The site on this DUF2691 domain-containing protein from Sporomusaceae posed a mixed chemical problem. Aromatic and aliphatic side chains lay among acidic and basic ones, across both strands and loops, so a binder had to cover nonpolar surface while accommodating nearby charges.

Target sequence: MYRGIRFQIPNEYGKFIAGILEPIDCVNFEWRVDFHTEIWKSVNGKLGEELFPDSVIKGADFFDLINSNTYYLIFANIQAYPEGSTSQSRIHKYEDFIASECQIIMLVADSSYVDVYCKEPLLIEKMHENAKSKGFESLKYIDENDSRTGIFV

Starting helical minibinder, 91 residues: MSEEEREKLAEIVLSRLAAMAAGRSRPNPEQLNLFLAAIKNGAVDEIADLAEDVFGEGWREKLKVYADKISKASEEERVRLFRELIEALRQ

The predicted pose of the binder on its target:
């Protein structure tokens, strides 16, 4: 049973969130950006302000932000919730994710290491195909044999 | 520091420890200094509680032991102990 995908992106500025999430209809979700997140806009080849102005972002605004800007990812914890979700629970591990209303969680560590967990199996397959077509390195599925069952802190 | 602020700091610290334990970040002085700052700001209990929840049984006490040793150690010993903590989290 696949829980998500894991891969590496280049350690550089770009539009990698947009690339990673291309198969996702981002406008249909409310997006939550955890306070762990460090993503900086690139303006004229230099790092500017943070990409996300708020911790909770409407899908249309999230889509615009990730597609209209160039940015540098350092750390990220970005979560997709159904519109209208009132959940306030923190997601620290895979069991919390499964128990929550969150449908997709994207984790980035040290500018290169990406995990994407997703409840919808068909969407996992689409994201895997997308990552493969974009040539992201070390692409593999995450399954139930992950020794930490997904650590999301 | 409020309880909410300590909890947020604890999550940041544990997030960085988990990344290092997973081989997705190398241990470095910046992360050690963050850990030390969290100890100084009284967030050890919150870090330990979260470590128990995330890394499993026994980690509350292990984390507290490491935090105490690291806070009292010389600068050179802190680096060694911090690396030991990260290696222990890999287990």
């Amino acid at each position: 049973m696949y829980r998500g995908i894991r891969f590496q992106i280049p350690n550089e500025y770009g539009k990698f969130i947009a690339g990673i999430l291309e198969p996702i209809d981002c406008v249909n979700f409310e997006w939550r950006v955890d306070f762990h997140t460090e993503i900086w806009k690139s303006v004229n080849g230099k790092l500017g302000e943070e990409l996300f102005p708020d911790s909770v972002i409407k899908g249309a605004d999230f889509f615009d932000l990730i597609n209209s800007n160039t940015y540098y990812l350092i750390f990220a914890n970005i979560q997709a919730y159904p519109e209208g979700s009132t959940s306030q629970s923190r997601i620290h591990k895979y069991e919390d994710f499964i128990a929550s209303e969150c449908q997709i969680i994207m984790l980035v560590a040290d500018s290169s290491y990406v995990d994407v967990y997703c409840k919808e199996p068909l969407l996992i397959e689409k994201m895997h195909e997308n990552a493969k077509s974009k040539g992201f390195e070390s692409l593999k599925y995450i399954d139930e044999n992950d020794s930490r069952t997904g650590i999301f802190v | 520091m409020s309880e909410e602020e300590r909890e947020k700091l604890a999550e940041i610290v544990l997030s960085r420890l988990a990344a290092m334990a997973a081989g997705r970040s190398r241990p470095n002085p910046e992360q050690l200094n963050l850990f030390l700052a969290a100890i100084k700001n009284g967030a050890v209990d919150e870090i330990a509680d979260l470590a128990e929840d995330v890394f499993g049984e026994g980690w509350r006490e292990k984390l507290k032991v490491y935090a105490d040793k690291i806070s009292k150690a010389s600068e050179e010993e802190r680096v060694r102990l911090f690396r030991e903590l990260i290696e222990a989290l890999r287990q």

No binding was measured here; every structure and outcome was computed. Each variant was built on, and compared with, the incumbent, the best design up to that point. All mutated positions belong to the binder.

## Variant 1

F was changed to Y at position 55 in helix 3, where it had packed on target I151. Given this mutation, the model expected improved binding, and the variant became the incumbent. The pose shifted: Y55 lay against target G150 and F152, while binder L14 and S15 also reached F152. The added hydroxyl made no identified hydrogen bond, so the gain may have come from this repacking.

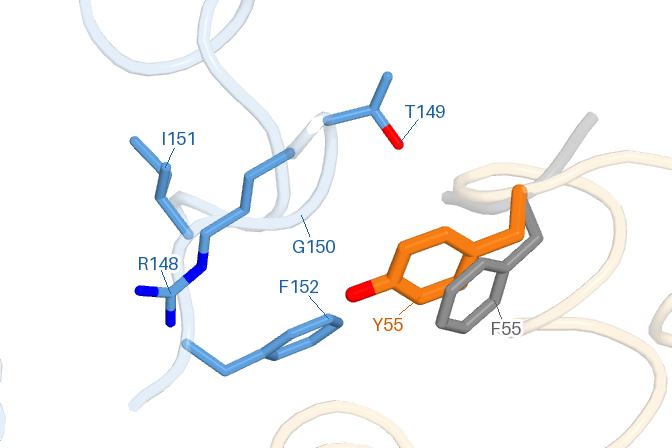
F to Y at position 55 near target G150, I151 and F152, with the old side chain gray, the new one orange and target residues blue. The close-ups each come from a single predicted structure, whose polar contacts are dashed; some don't hold up in repeat predictions, and the text doesn't count them.

## Variant 2

Q to N at position 31 in helix 2 accompanied Y to F at position 55. Q31 had grazed target F75, and Y55 had contacted G150 and F152. Predicted affinity was far lower than the incumbent's, with no reliable pose. Because the starting design had accommodated F55, N31 may have added to the damage.

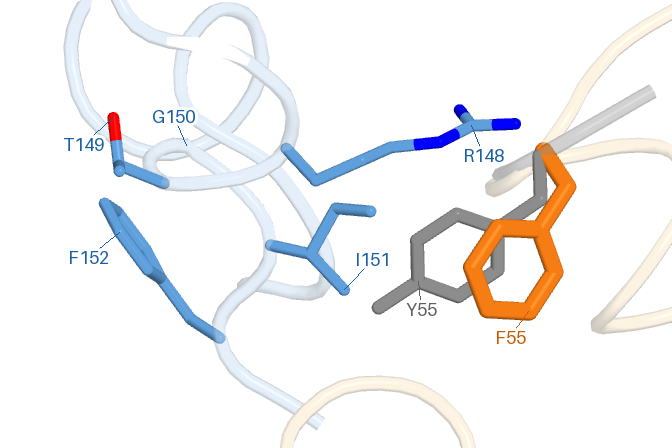
Y to F at position 55 beside target residues R148 to F152.

## Variant 3

K became E at position 8 in helix 1, where it had rested on target F35. Predicted binding stayed about level, and the incumbent was kept. E8 retained the F35 contact and formed a salt bridge with target R90. Losses elsewhere, including the hydrogen bond from binder E11 to target H36, may have offset it.

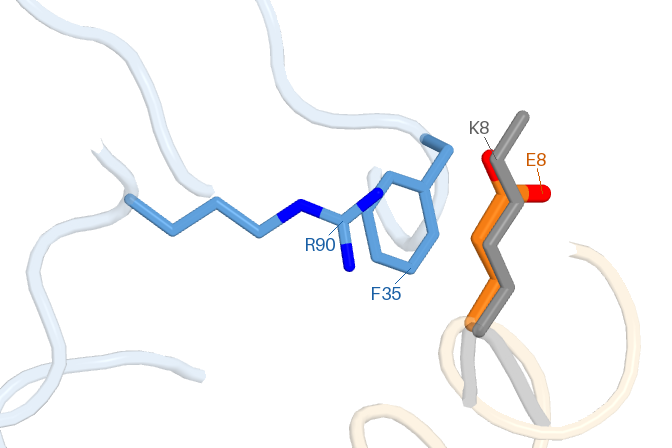
K to E at position 8 with target F35 and R90.

## Variant 4

The mutations were E to F at position 11, R to Q at position 24 and S to G at position 25. E11, in helix 1, had paired with target R90 and hydrogen-bonded to H36 and H92. In the binder's loop, R24 had paired with target D115, and S25 had hydrogen-bonded to D110.

Relative to the incumbent, the set weakened the predicted association and was dropped. F11 packed broadly, including on target F35 and F152, Q24 hydrogen-bonded to D115 and R148, and G25 made little contact. These interactions apparently did not replace the lost salt bridges and hydrogen bonds.

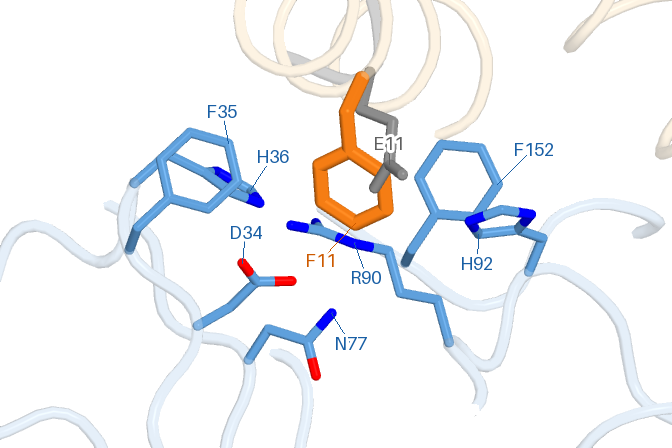
E to F at position 11 among target F35, H36, R90, H92 and F152.

## Variant 5

K to G at position 8 was paired with V to I at position 54 in helix 3. K8 had contacted target F35, and V54 had contacted K93, T149 and F152. Through these mutations, modelled affinity fell, and neither was kept. G8 nearly lost F35, I54 traded T149 for H92, and binder L50 left F152. Reduced packing or glycine's poor helix propensity could have been responsible.

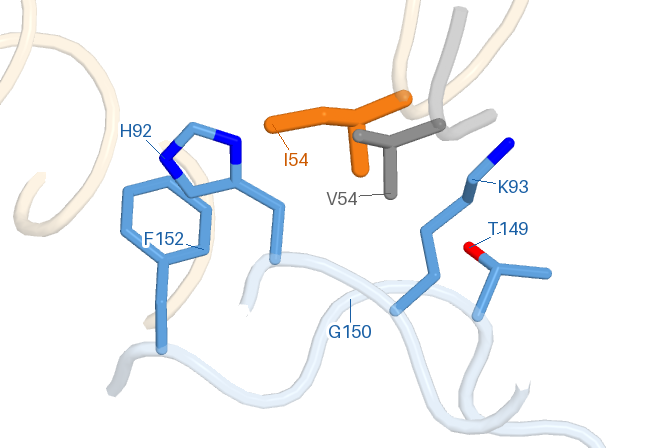
V to I at position 54 near target H92, K93, T149 and F152.

## Variant 6

This variant carried L to I at position 50, Y to F at position 55 and E to K at position 57. L50, in helix 3, had packed on target H92 and F152, Y55 on G150 and F152, and loop residue E57 on nothing consistently. The model expected greatly diminished binding, so the incumbent stood. The pose shifted, F55 returned to target I151, and binder positions 14, 15, 50 and 55 all lost F152, a plausible cause of the decline.

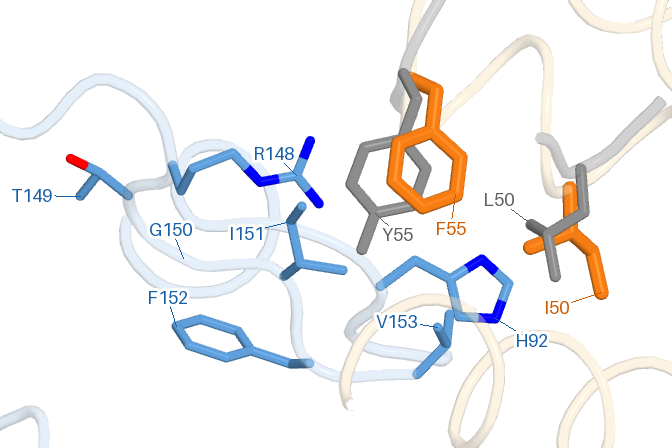
Y to F at position 55 and L to I at position 50 near target H92, I151 and F152.

## Variant 7

A to P at position 19 came with R to S at position 26 and D to A at position 53. A19, in helix 1, had brushed target A109, R26 had brushed D110, and D53 had formed a salt bridge with K93. Predicted affinity was similar to the incumbent's, and the set was not adopted. P19 packed on A109, S26 had no stable partner, and A53 gave up the salt bridge. That bridge seemed dispensable, unless the new packing compensated.

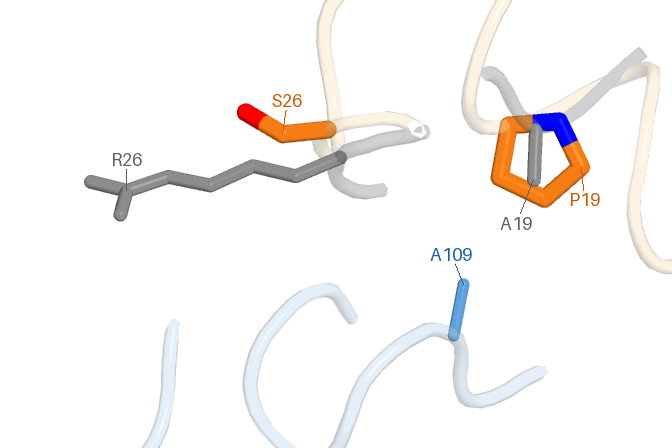
A to P at position 19 and R to S at position 26, with target A109.

## Variant 8

A to Y at position 19 was combined with N to K at position 33 in helix 2. A19 had only grazed target A109, and N33 had no lasting target contact. Predicted binding went up, and both mutations entered the incumbent. Y19 packed on target A109 and V153, while K33 remained uninvolved. The ring probably covered nonpolar surface beyond alanine's reach, although it was not tested alone.

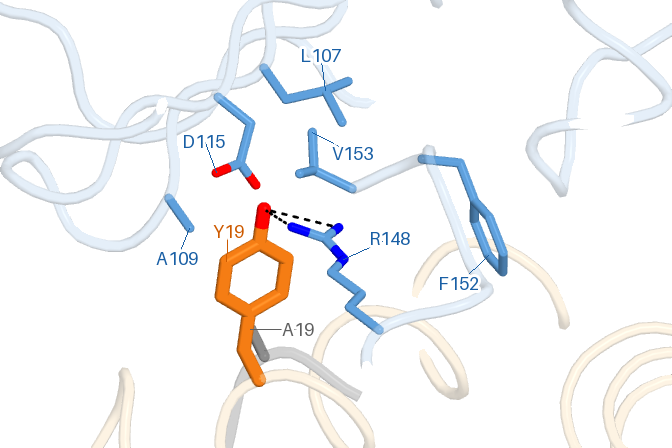
A to Y at position 19 near target L107, A109 and V153.

## Variant 9

The mutations were K to R at position 8, R to F at position 16 and V to N at position 54. K8 had lain on target F35 and R16, also in helix 1, on F75. V54 had packed on F152, with a backbone hydrogen bond to T149. Relative to the incumbent, the predicted association weakened sharply, and the set was discarded. No dependable pose emerged, leaving the cause unresolved.

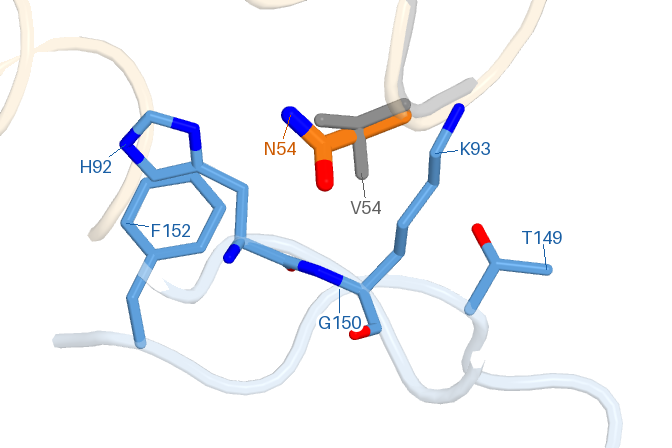
V to N at position 54, laid onto the earlier design's pose near target H92, T149 and F152.

## Variant 10

Y to D at position 19 accompanied V to Y at position 54 and Y to L at position 55. Y19 had covered target A109 and V153, V54 had contacted T149 and F152, and Y55 had contacted G150. With these mutations, computed affinity fell steeply, and the incumbent remained. The complex could not be placed with confidence. A carboxylate on a nonpolar patch was one possible liability, alongside the altered helix 3 packing.

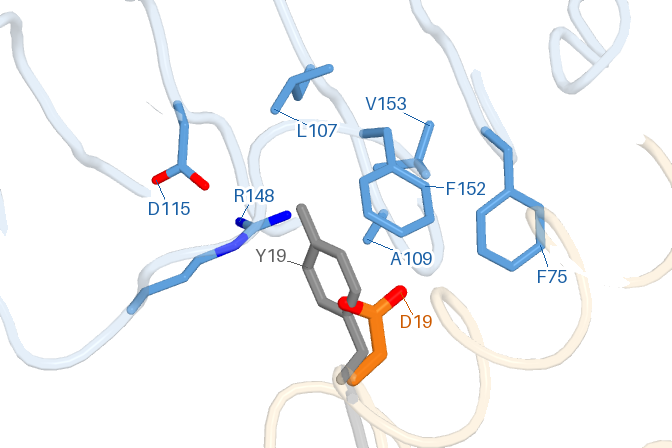
Y to D at position 19, laid onto the earlier design's pose near target F75, A109 and V153.

## Variant 11

R to Q at position 24 was paired with Y to L at position 55. R24 had packed on target R6 and Y113 and formed a salt bridge with D115, while Y55 had rested on G150. The model expected much poorer binding, and the pair was dropped. Q24 kept Y113 and hydrogen-bonded to R148 but lost the salt bridge, and L55 scarcely reached T149. Either loss could have contributed.

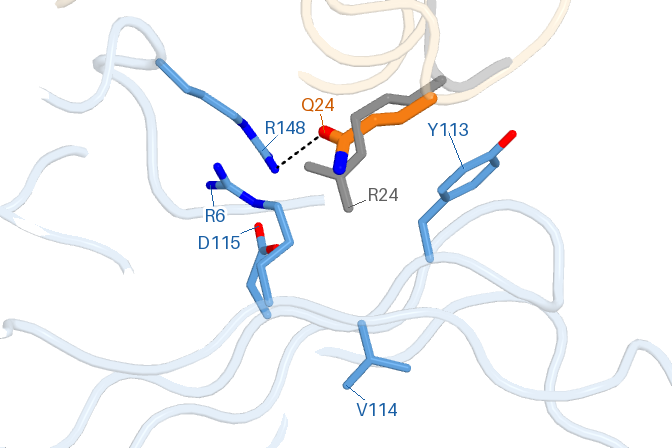
R to Q at position 24 near target R6, Y113, D115 and R148.

## Variant 12

K to F at position 8 came with R to I at position 24. K8 had contacted target F35, and R24 had contacted R6, Y113 and D115. Predicted affinity was far below that of the incumbent, which was retained. No reliable pose was available to explain this, although isoleucine could not have supplied a countercharge for D115.

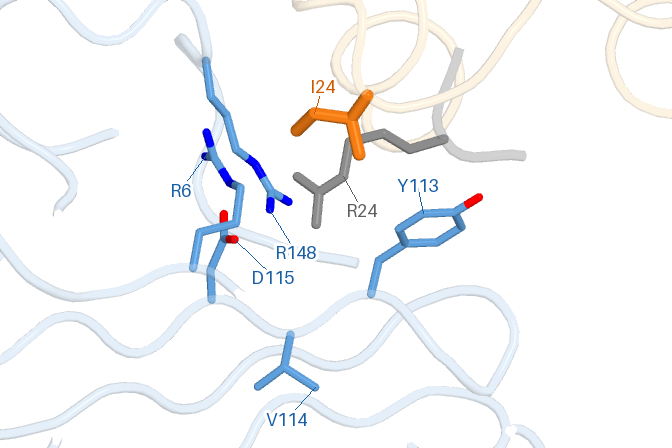
R to I at position 24 near target R6, Y113 and D115.

## Variant 13

The mutations were A to S at position 18, S to G at position 25 and R to D at position 26. A18, in helix 1, had no consistent partner, S25 had hydrogen-bonded to target D110, and R26 had skimmed D110. Predicted binding rose, and all three were carried forward.

S18 hydrogen-bonded to the backbone of target G150 and packed on F152, and binder Y19 gained target F75. G25 and D26 made little or no contact. A small hydroxyl satisfying an exposed backbone group was a plausible explanation, but the loop mutations may also have helped.

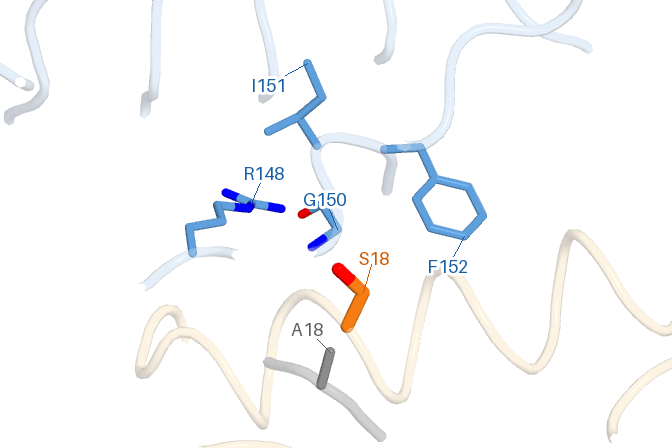
A to S at position 18 beside target G150 and F152.

## Variant 14

R became Q at position 16. In this incumbent, R16 had formed a salt bridge with target E38, hydrogen-bonded to the H36 backbone and packed on F75. The mutation weakened the predicted association and was not kept. Q16 only grazed H36 and F75, and binder S18 and Y19 lost packing too. Glutamine apparently lacked the reach and charge this position needed.

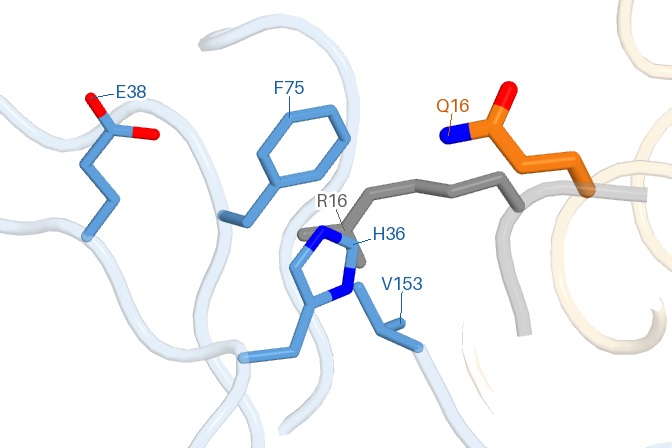
R to Q at position 16 near target H36, E38 and F75.

## Variant 15

L to M at position 50 was combined with Y to V at position 55. L50 had packed on target H92, and Y55 on T149. Through this pair, modelled affinity fell markedly, leaving the incumbent in place. M50 added a contact with target F152, but V55 lost stable contact and binder S18 left F152. Valine was probably too short to substitute for the ring.

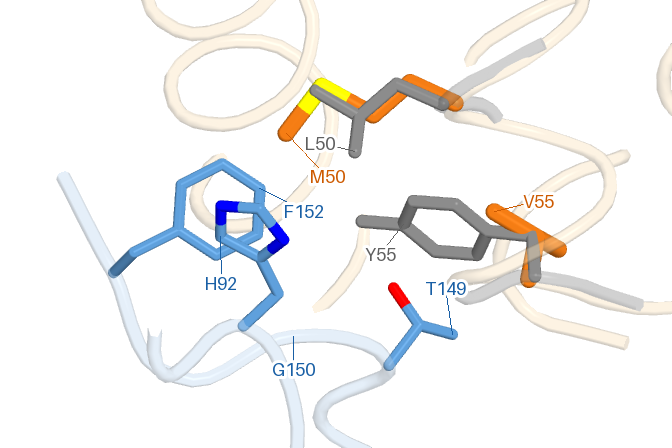
L to M at position 50 and Y to V at position 55 near target H92, T149 and F152.

## Variant 16

I to N at position 12 in helix 1 accompanied R to W at position 24. I12 had packed on target F35 and H36, and R24 had contacted Y113 and paired with D115. The model expected greatly diminished binding, and neither was adopted. N12 kept H36, adding a backbone hydrogen bond, but lost F35. W24 packed on R6 and Y113 without a salt bridge. The lost nonpolar contact and charge pair probably outweighed these gains.

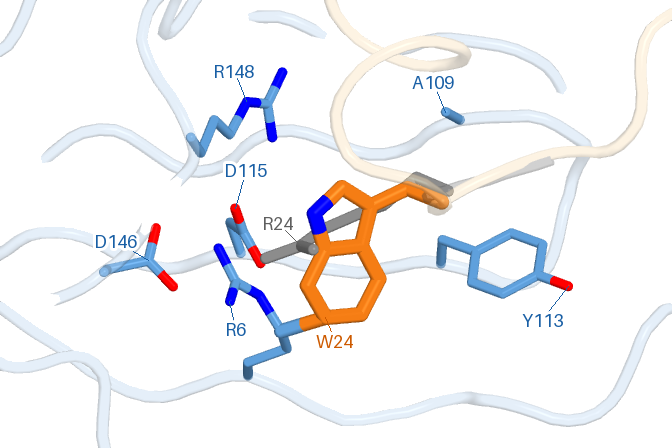
R to W at position 24 near target R6, Y113 and D115.

## Variant 17

The mutations were S to G at position 15, A to V at position 22 and Y to H at position 55. In helix 1, S15 had packed on target F152 and V153, and A22 on R148. Y55 had contacted T149. Predicted affinity was far lower than the incumbent's, and the set was dropped. V22 and H55 kept their partners, but G15 nearly lost both of its own, and binder S18 left F152. Poorer packing or a less stable helix may have contributed, though the contacts did not clearly explain so large a drop.

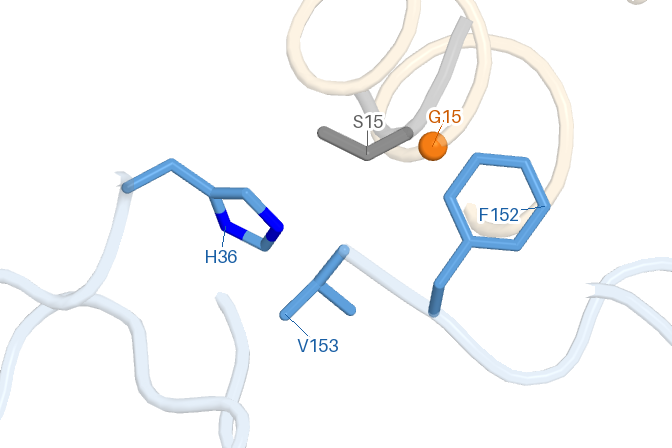
S to G at position 15 near target H36, F152 and V153.

## The resulting design

Variant 13 was the best overall, with a confidently modelled interface and predicted binding far better than that of the starting design. It carried A to S at position 18, A to Y at 19, S to G at 25, R to D at 26, N to K at 33 and F to Y at 55.

Final sequence: MSEEEREKLAEIVLSRLSYMAAGRGDPNPEQLKLFLAAIKNGAVDEIADLAEDVYGEGWREKLKVYADKISKASEEERVRLFRELIEALRQ

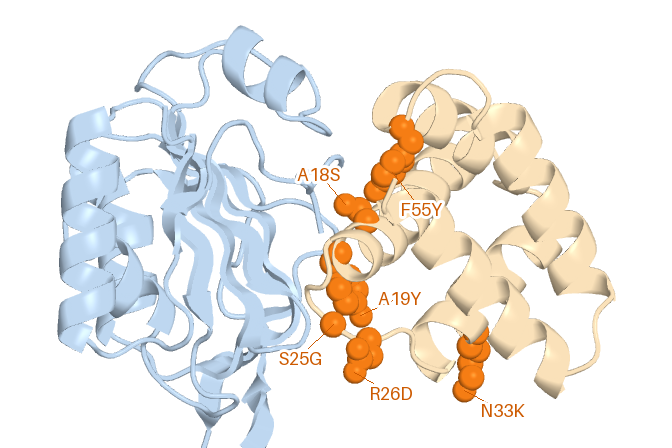
The final complex, with the target pale blue, the binder pale orange and side chains that differ from the start as orange spheres.

The predictions favored a helix 1 that combined packing with matched charges. Binder K8 and I12 covered target F35, L14 and S15 lay on F152, E11 paired with R90, and R16 paired with E38. A small hydroxyl at position 18 for the target G150 backbone, and an aromatic ring at position 19 for F75 and A109, each appeared in an improved combination. Beyond that helix, the predictions favored R24 opposite target D115, nonpolar L50 and V54 against H92, and Y55 beside T149 and G150.

Support was most direct for Y55 and R16, each examined by a single mutation. Every variant that replaced Y55, R24 or E11 also had weaker predicted binding, though always with other mutations present. The predictions argued against removing these charge pairs in exchange for bulk or neutral groups, and against glycine on the contact face of helix 1. An extra salt bridge at position 8 brought no predicted benefit.